Researcher: The target is a glyoxalase/bleomycin resistance protein/dioxygenase from Actinomycetota.

Target sequence: MARMNPKLTHFAINADDVDATQAFYRAVFGWQFQDYGPPGFVQILDASGSAPIGAIQQRRQLLDDEPTRGFECTFGVDDVEAVRERVLAAGGRILMEKFTISKVGTLIAFEDPGGNPALAMEYDDDAE

Starting minibinder: NKKEELEKALEKFKKYLKKAKKYSKKKGFSKRDFRINSAHFLLFISNNLKKKYGGDDDDDEDKKLVQKYIQKMAEFYQEIAQ

A model of the two together, with the target as the first chain:
């Protein structure tokens, strides 16, 4: 059984209007932002600008026939296949099967029994 | 054509990630923070490319072409994240 100490490593705010959402959280939380490039993806920094904490991204769909609402939280794990098996055994379901980017890592998305989507990622420089 | 568009996307990705690295150094972000955030940026780009250029379910050649460019982006990510 994999040793489990997952921590939140990233969160993504899904937005239909990325610019409006950025302005909202700047006003409400004082977050700072870095726009490195393409429309639809903006890095979130804490209010002091000292650390990246997540991203605002153009809305995607993880649940069937339903846009993703809320924040997609990604948890770093040591063994994503073990997590996948535990999700199924605990009454969850897989929304996105293992997706590997070579030399970056492997990611799954799942839904818990409460209807919430979440992600687990094994960051792996040796991923195939 | 799709190959030309994917070449443009690859060059833009490299430019964006260089900019992100420069900013990360300026702000003093840890290597771990840079790697995590850059990996999620690559995942975002990868999903967009698959959706835009990956063709229908029975279009294996388009899927292979997209995967080739995602691999090129991942190789650059490894280079710059060192």
């Amino acid at each position: 059984m994999a040793r489990m100490n997952p921590k939140l490593t990233h969160f993504a705010i899904n937005a239909d209007d990325v610019d409006a959402t950025q302005a909202f959280y700047r006003a409400v939380f004082g977050w700072q932002f870095q726009d490195y490039g393409p429309p639809g993806f903006v890095q979130i920094l804490d209010a002091s600008g000292s650390a990246p904490i997540g991203a605002i991204q153009q809305r995607r769909q993880l649940l069937d026939d339903e846009p993703t609402r809320g924040f997609e939280c990604t948890f770093g794990v040591d063994d994503v296949e073990a997590v996948r098996e535990r999700v199924l055994a605990a009454g969850g379901r897989i929304l996105m099967e293992k997706f590997t980017i070579s030399k970056v890592g492997t990611l799954i998305a799942f839904e818990d029994p409460g209807g919430n989507p979440a992600l687990a990622m094994e960051y792996d420089d040796d991923a195939e | 054509n799709k190959k030309e568009e994917l070449e443009k996307a690859l060059e833009k990705f490299k430019k964006y990630l260089k900019k992100a690295k420069k900013y990360s150094k300026k702000k003093g972000f840890s290597k771990r923070d840079f790697r995590i955030n850059s990996a999620h940026f690559l995942l975002f780009i990868s999903n967009n490319l698959k959706k835009k250029y990956g063709g229908d379910d029975d279009d294996d050649e388009d899927k292979k072409l997209v995967q080739k460019y995602i691999q090129k982006m991942a190789e650059f990510y490894q280079e710059i994240a060192q």

Modeller: Every structure and outcome here is computed, with effects judged at the predicted interface rather than measured.

Researcher: Is F41M in the binder tolerated without loss of affinity?

Modeller: Yes, and predicted affinity even improves. In helix 2, methionine touches the target's Pro38 and Phe41 just as phenylalanine does, while the binder's Phe44 also reaches Pro38. The flexible side chain may fit this nonpolar patch more easily than a rigid ring. This becomes the working design.

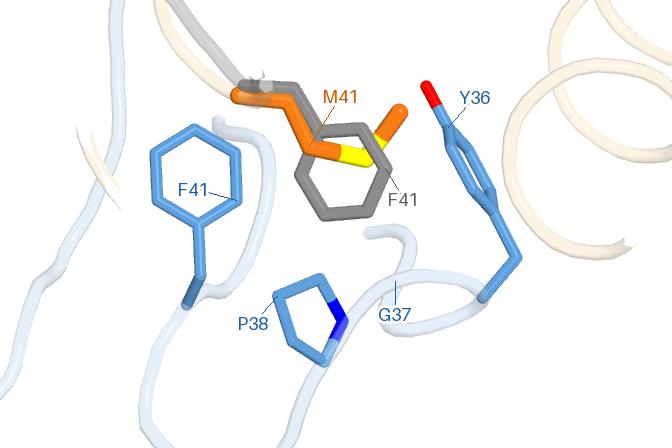
F41M beside the target's Pro38 and Phe41, with the old side chain gray, the new one orange and target residues blue. Throughout, dashed lines are the polar contacts of just the one model drawn; only those that persist from model to model count as bonds in the text.

Researcher: What would you expect Y23F to do to binding strength, if anything?

Modeller: Probably nothing. Either ring, projecting from helix 1, rests against the target's Gln34 and Leu45, so the hydroxyl seems dispensable. Tyrosine stays.

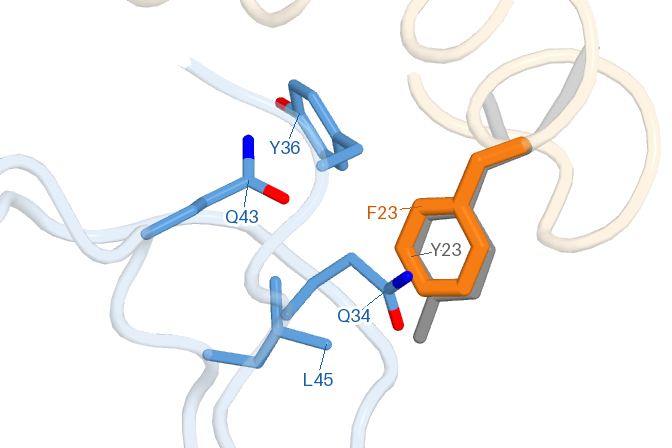
Y23F with the target's Gln34, Tyr36 and Leu45.

Researcher: Hypothetically, would Q78E make the binder worse or better?

Modeller: Neither, by prediction. This helix 3 residue keeps touching the target's Lys103 and adds a salt bridge to it. Water competes for such charges, which may cancel the benefit. Glutamine stays.

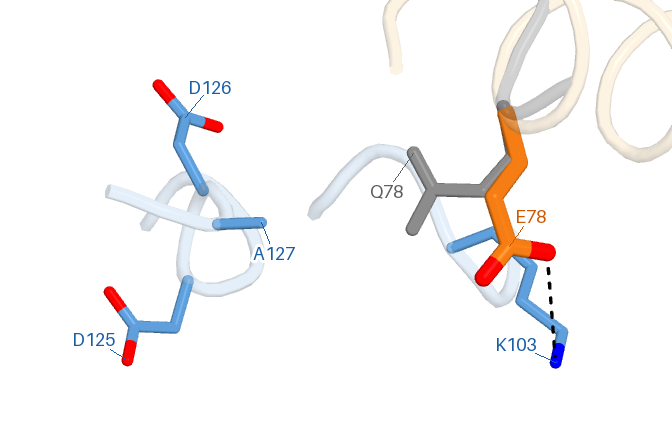
Q78E near the target's Lys103.

Researcher: Tell me whether the Y16W/Q78E variant gains or loses affinity.

Modeller: Neither; computed affinity is about unchanged. In helix 1, Tyr16 covers the target's Gly37 and Pro38, and tryptophan extends that to Tyr36 and Pro39. Glu78 touches the target's Lys103, this time without a salt bridge. The broader coverage brings no evident reward, and neither substitution is kept.

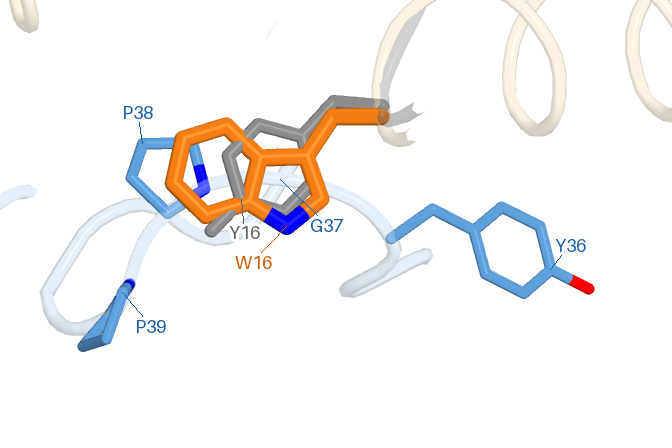
Y16W against the target loop from Tyr36 to Pro39.

Researcher: Is binding better after K50M, or not?

Modeller: Not better; it is predicted to stay about level. Lys50 in helix 2 leans on the target's Phe99, whereas methionine finds no lasting partner. That contact appears to matter little, and lysine remains.

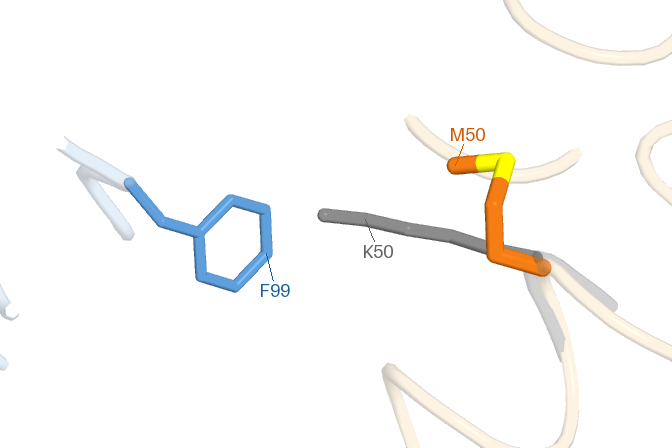
K50M near the target's Phe99.

Researcher: Is complex formation favoured or disfavoured by Q67E/Q78E?

Modeller: Neither, in the model. Gln67 in helix 3 only grazes the target's Phe99 and Thr100, and glutamate makes no consistent contact. Glu78 again lies against the target's Lys103. Little changes at the interface, and the working design stands.

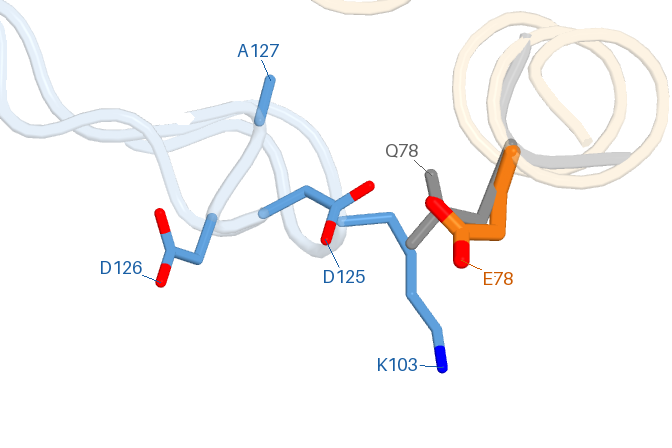
Q78E beside the target's Lys103 and Asp125.

Researcher: Is Y16R tolerated without loss of affinity?

Modeller: No, predicted affinity is lost, so Tyr16 stays. Arginine retains the target's Gly37 and Pro38, reaches Tyr36 and hydrogen bonds to the Gly37 backbone. Elsewhere, the binder's Leu43 and Ile70 lose the target's Met121 and Ile101, respectively. Since tryptophan is tolerated, this loop may prefer an aromatic face to a charged chain.

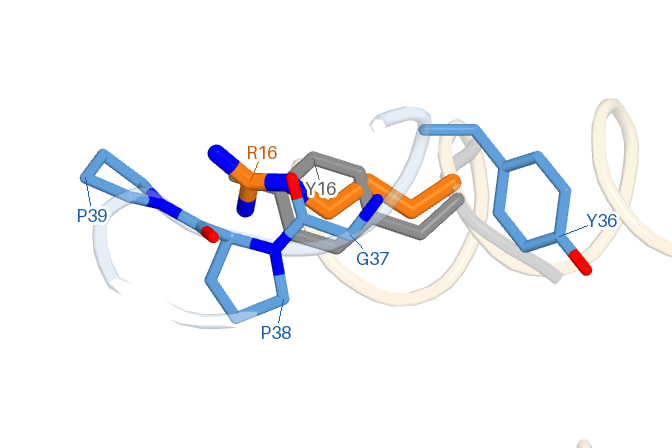
Y16R beside the target's Tyr36, Gly37 and Pro38.

Researcher: What do you expect H40L to do to binding strength?

Modeller: Probably weaken it. His40 in helix 2 sits against the target's His10 and Thr74 and hydrogen bonds to Tyr123. Leucine keeps only His10 and cannot form that bond, suggesting that this partly polar site needs more than a hydrophobic filler. Histidine is retained.

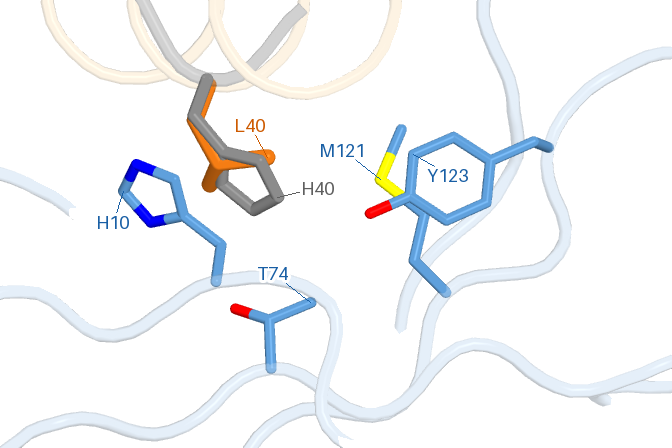
H40L among the target's His10, Thr74 and Tyr123.

Researcher: Would Y16W/N37F make the binder worse or better?

Modeller: Better, by prediction. Asn37 in helix 2 touches the target's Pro52, while phenylalanine instead meets Tyr36, Phe41 and Gln43, placing a ring among aromatic neighbours. Trp16 again spans the target's Tyr36 to Pro39. Its earlier neutral showing hints that Phe37 matters more, though the two may cooperate. Both enter the working design.

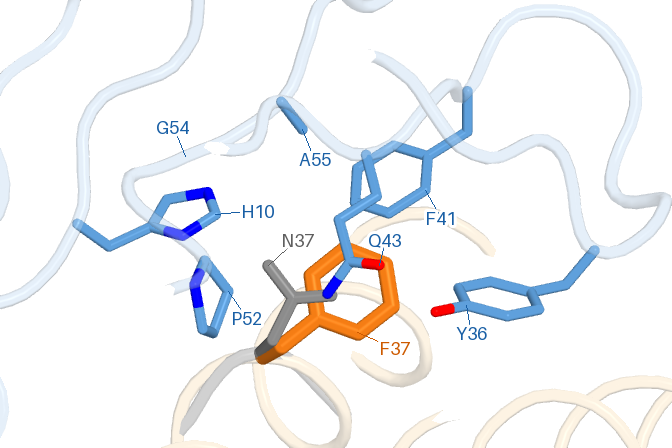
N37F with the target's Tyr36, Phe41, Gln43 and Pro52.

Researcher: Tell me whether F29L/D33N/F44Y gains or loses affinity.

Modeller: It loses a great deal of predicted affinity and is set aside. Phe29, in the loop before helix 2, covers the target's Leu45, Ser50, Ala51 and Pro52, but leucine reaches only Ser50. In helix 2, Asn33 preserves aspartate's contact with the target's Pro52. Tyr44 keeps the target's Phe41 and Gln57, adds Pro38, and hydrogen bonds to the backbone of Gly40, which phenylalanine simply touches. The lost loop packing is a plausible cause, but this step cannot separate the substitutions.

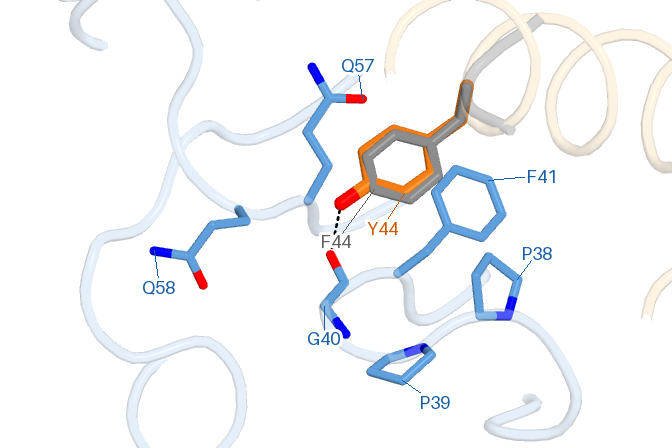
F44Y near the target's Pro38, Gly40, Phe41 and Gln57.

Researcher: Is binding better after Y23F/L42F, or not?

Modeller: Not better; the prediction hardly moves. Phe23 keeps tyrosine's contacts with the target's Gln34, Tyr36 and Leu45. In helix 2, Phe42 adds the target's Phe99 to leucine's contact with Ile101, but the binder's His40 loses its hydrogen bond to the target's Tyr123. Gains and losses may balance, and neither substitution is adopted.

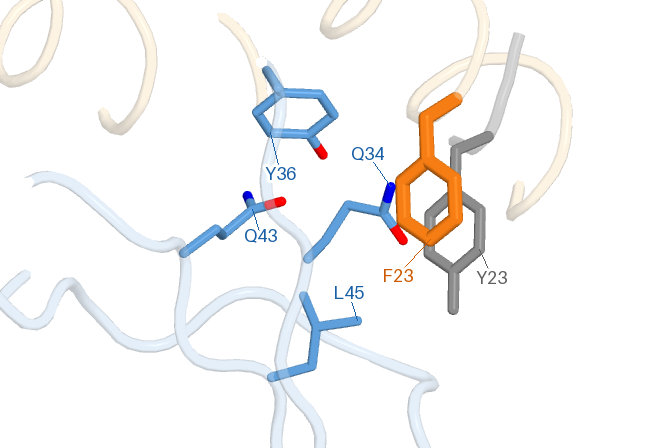
Y23F beside the target's Gln34, Tyr36 and Leu45.

Researcher: Is complex formation favoured or disfavoured by A20R/Q82E?

Modeller: Disfavoured, in the model, so both are dropped. Ala20 in helix 1 nestles against the target's Tyr36. Arginine instead hydrogen bonds to that residue's backbone and to Gln43, while the binder's Phe37 loses its hold on Tyr36. The binder's terminal residue 82 has no steady partner either way. I suspect the long arginine disturbs the aromatic packing.

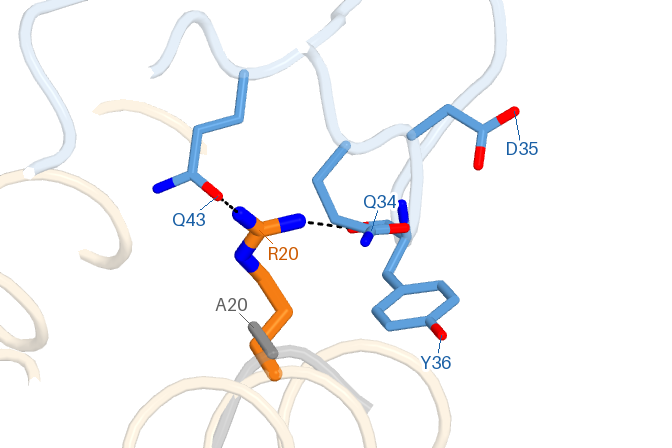
A20R near the target's Tyr36 and Gln43.

Researcher: Is A39L/Q82L tolerated without loss of affinity?

Modeller: No, computed affinity falls, and the working design stands. Ala39 in helix 2 touches the target's Tyr123, whereas leucine meets Val104 and Met121. Leu82 gains the target's Lys103 as the binder's Gln78 loses it, and the binder's Leu43 and Ile70 also lose contacts. The added bulk may displace existing packing, though either leucine could be responsible.

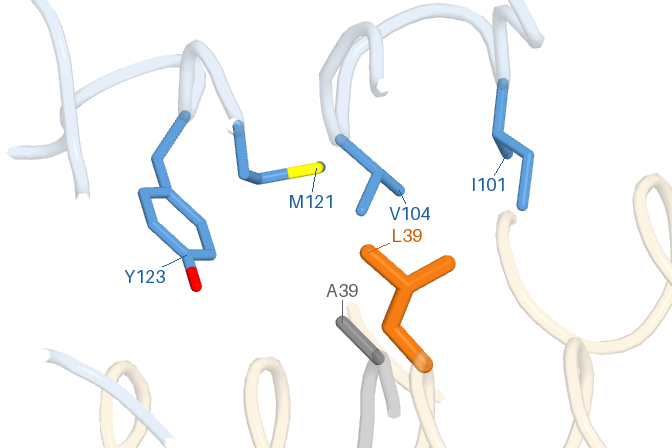
A39L among the target's Val104, Met121 and Tyr123.

Researcher: What would you expect D33E/H40Y to do to binding strength?

Modeller: Probably weaken it severely, so neither is kept. Glu33 still touches the target's Pro52. Tyr40 retains the target's His10 and Thr74, adds Met121, and hydrogen bonds to Thr74 instead of Tyr123, while the binder's Leu43 loses Met121. Together with the leucine result, this suggests that histidine's size and polarity suit the site, although Glu33 may share the blame.

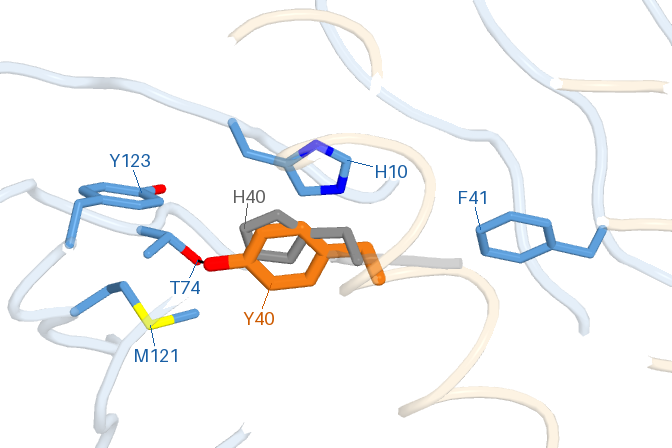
H40Y with the target's His10, Thr74, Met121 and Tyr123.

Researcher: Would Y23F alone make the present working design worse or better?

Modeller: Neither, by prediction. With Trp16 and Phe37 now in the binder, both rings still contact the target's Gln34, Tyr36 and Leu45. The hydroxyl again looks unimportant, and tyrosine remains.

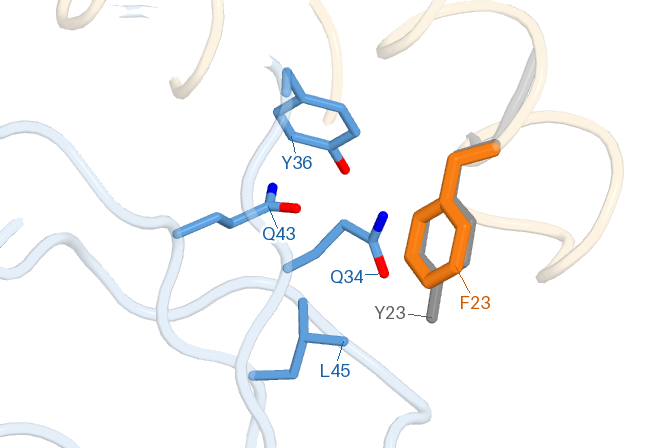
Y23F amid the target's Gln34, Tyr36, Gln43 and Leu45.

Researcher: Tell me whether Y23F/D56K/Y77L gains or loses affinity.

Modeller: It gains predicted affinity, and all three join the working design. Phe23 keeps the same partners, and loop residue 56 has no steady target contact as aspartate or lysine. In helix 3, Tyr77 touches the target's Val104, while leucine reaches Ile101 as well. The binder's Arg32 also gains a salt bridge to the target's Asp125, though His40 loses its bond to the target's Tyr123. Leucine may suit that aliphatic patch, but an indirect effect of the charge reversal is also possible.

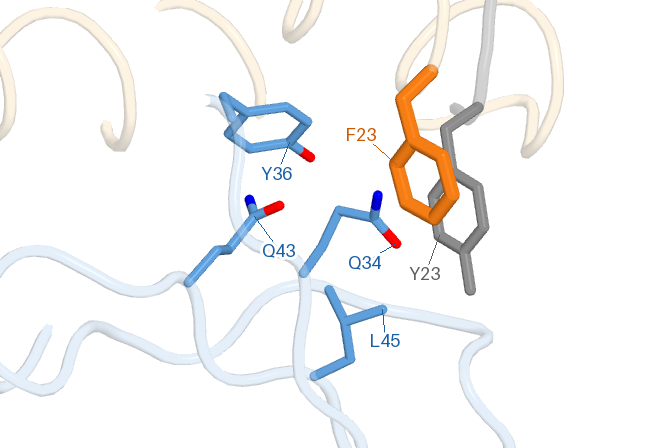
Y23F facing the target's Gln34, Tyr36 and Leu45.

Researcher: Is binding better after F29M, or not?

Modeller: It is predicted to be much worse, so Phe29 stays. Methionine keeps the target's Pro52 but gives up Leu45, Ser50 and Ala51. The binder's Lys27 also loses its hydrogen bond to the target's Gly49 backbone, and Arg32 loses its salt bridge. This lone substitution echoes the variant containing Leu29: a broad, rigid ring appears to anchor the loop.

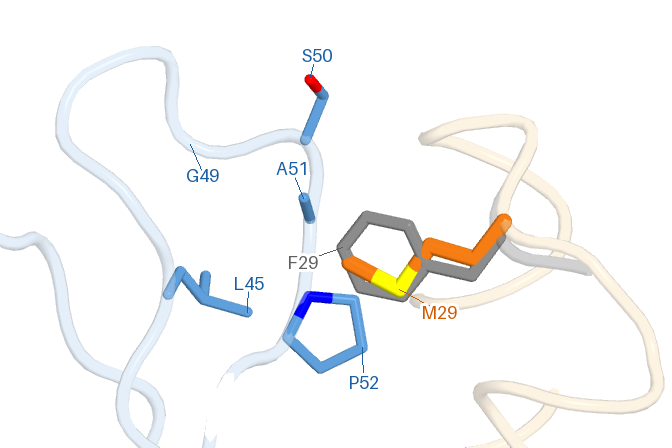
F29M near the target's Leu45, Ser50, Ala51 and Pro52.

Researcher: Is complex formation favoured or disfavoured by A20D/F23Y?

Modeller: Strongly disfavoured, in the model, and neither is carried forward. Asp20 gives up alanine's contact with the target's Tyr36 and only brushes Gln34 and Gln43. Tyr23 keeps the target's Gln34 and Leu45 but loses Tyr36, as do the binder's Phe37 and Met41. Because the two rings at position 23 are interchangeable in earlier steps, aspartate is the likelier cause, perhaps by putting a charge into a tight aromatic cluster.

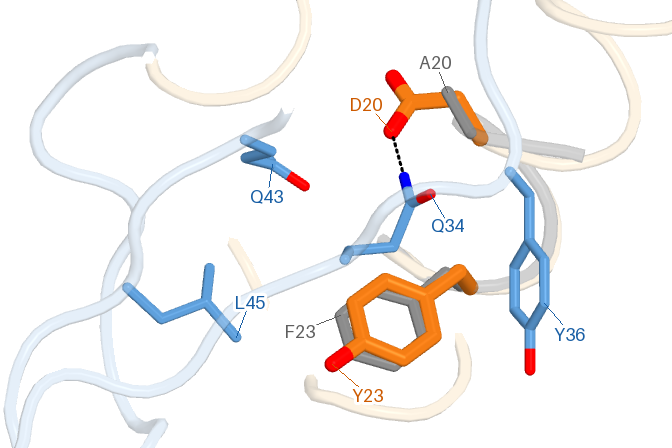
A20D/F23Y with the target's Gln34, Tyr36, Gln43 and Leu45.

Researcher: Is F37S/Q78E tolerated without loss of affinity?

Modeller: No, predicted affinity drops, and the working design stands. Serine still touches the target's Tyr36 and hydrogen bonds to Gln43, but loses phenylalanine's contact with Phe41. The binder's Trp16 and Lys19 both slip off the target's Tyr36. Glu78 keeps glutamine's contacts with the target's Ser102 and Lys103 and is neutral earlier, so the missing ring probably explains the loss.

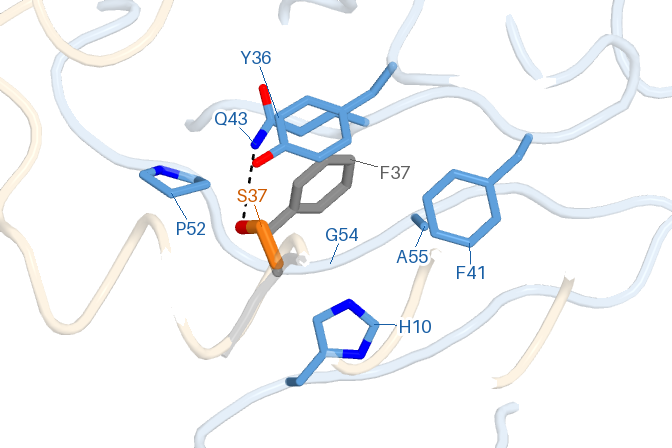
F37S beside the target's Tyr36, Phe41 and Gln43.

Researcher: Which design comes out best overall?

Modeller: The one carrying Y16W/Y23F/N37F/F41M/D56K/Y77L. It is predicted to bind far better than the starting design, and its interface is modelled with confidence.

Final sequence: NKKEELEKALEKFKKWLKKAKKFSKKKGFSKRDFRIFSAHMLLFISNNLKKKYGGKDDDDEDKKLVQKYIQKMAEFLQEIAQ

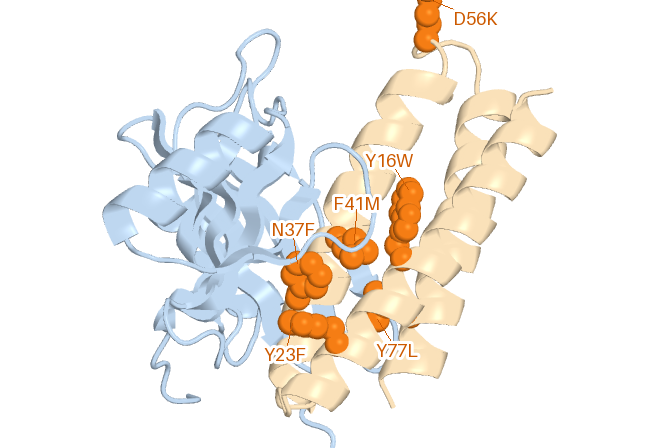
The final complex, with the target pale blue, the binder pale orange and side chains that differ from the start as orange spheres.

Researcher: What does this target want from a binder?

Modeller: The predictions favour close, largely nonpolar packing around the target's Tyr36, Pro38 and Phe41. The binder supplies it with aromatic rings at 16, 23 and 37, a flexible methionine at 41 and a small alanine at 20. Phe29 appears essential for covering the target's Leu45 and its loop from Ser50 to Pro52, and histidine is the preferred residue at 40, facing the target's His10 and Thr74.

The best design also holds the target's Phe99, Ile101 and Val104 with aliphatic side chains at 42, 43, 70 and 77, and keeps Ala39 and Phe44, though their individual contributions are less certain. Binder positions 50, 67 and 78 tolerate the substitutions tried without benefit.

The predictions argue against charged residues at 16 and 20, against giving up the ring at 29 or 37, and against leucine or tyrosine at 40. They also give little reward for a new hydrogen bond or salt bridge, especially when nearby packing is lost along the way.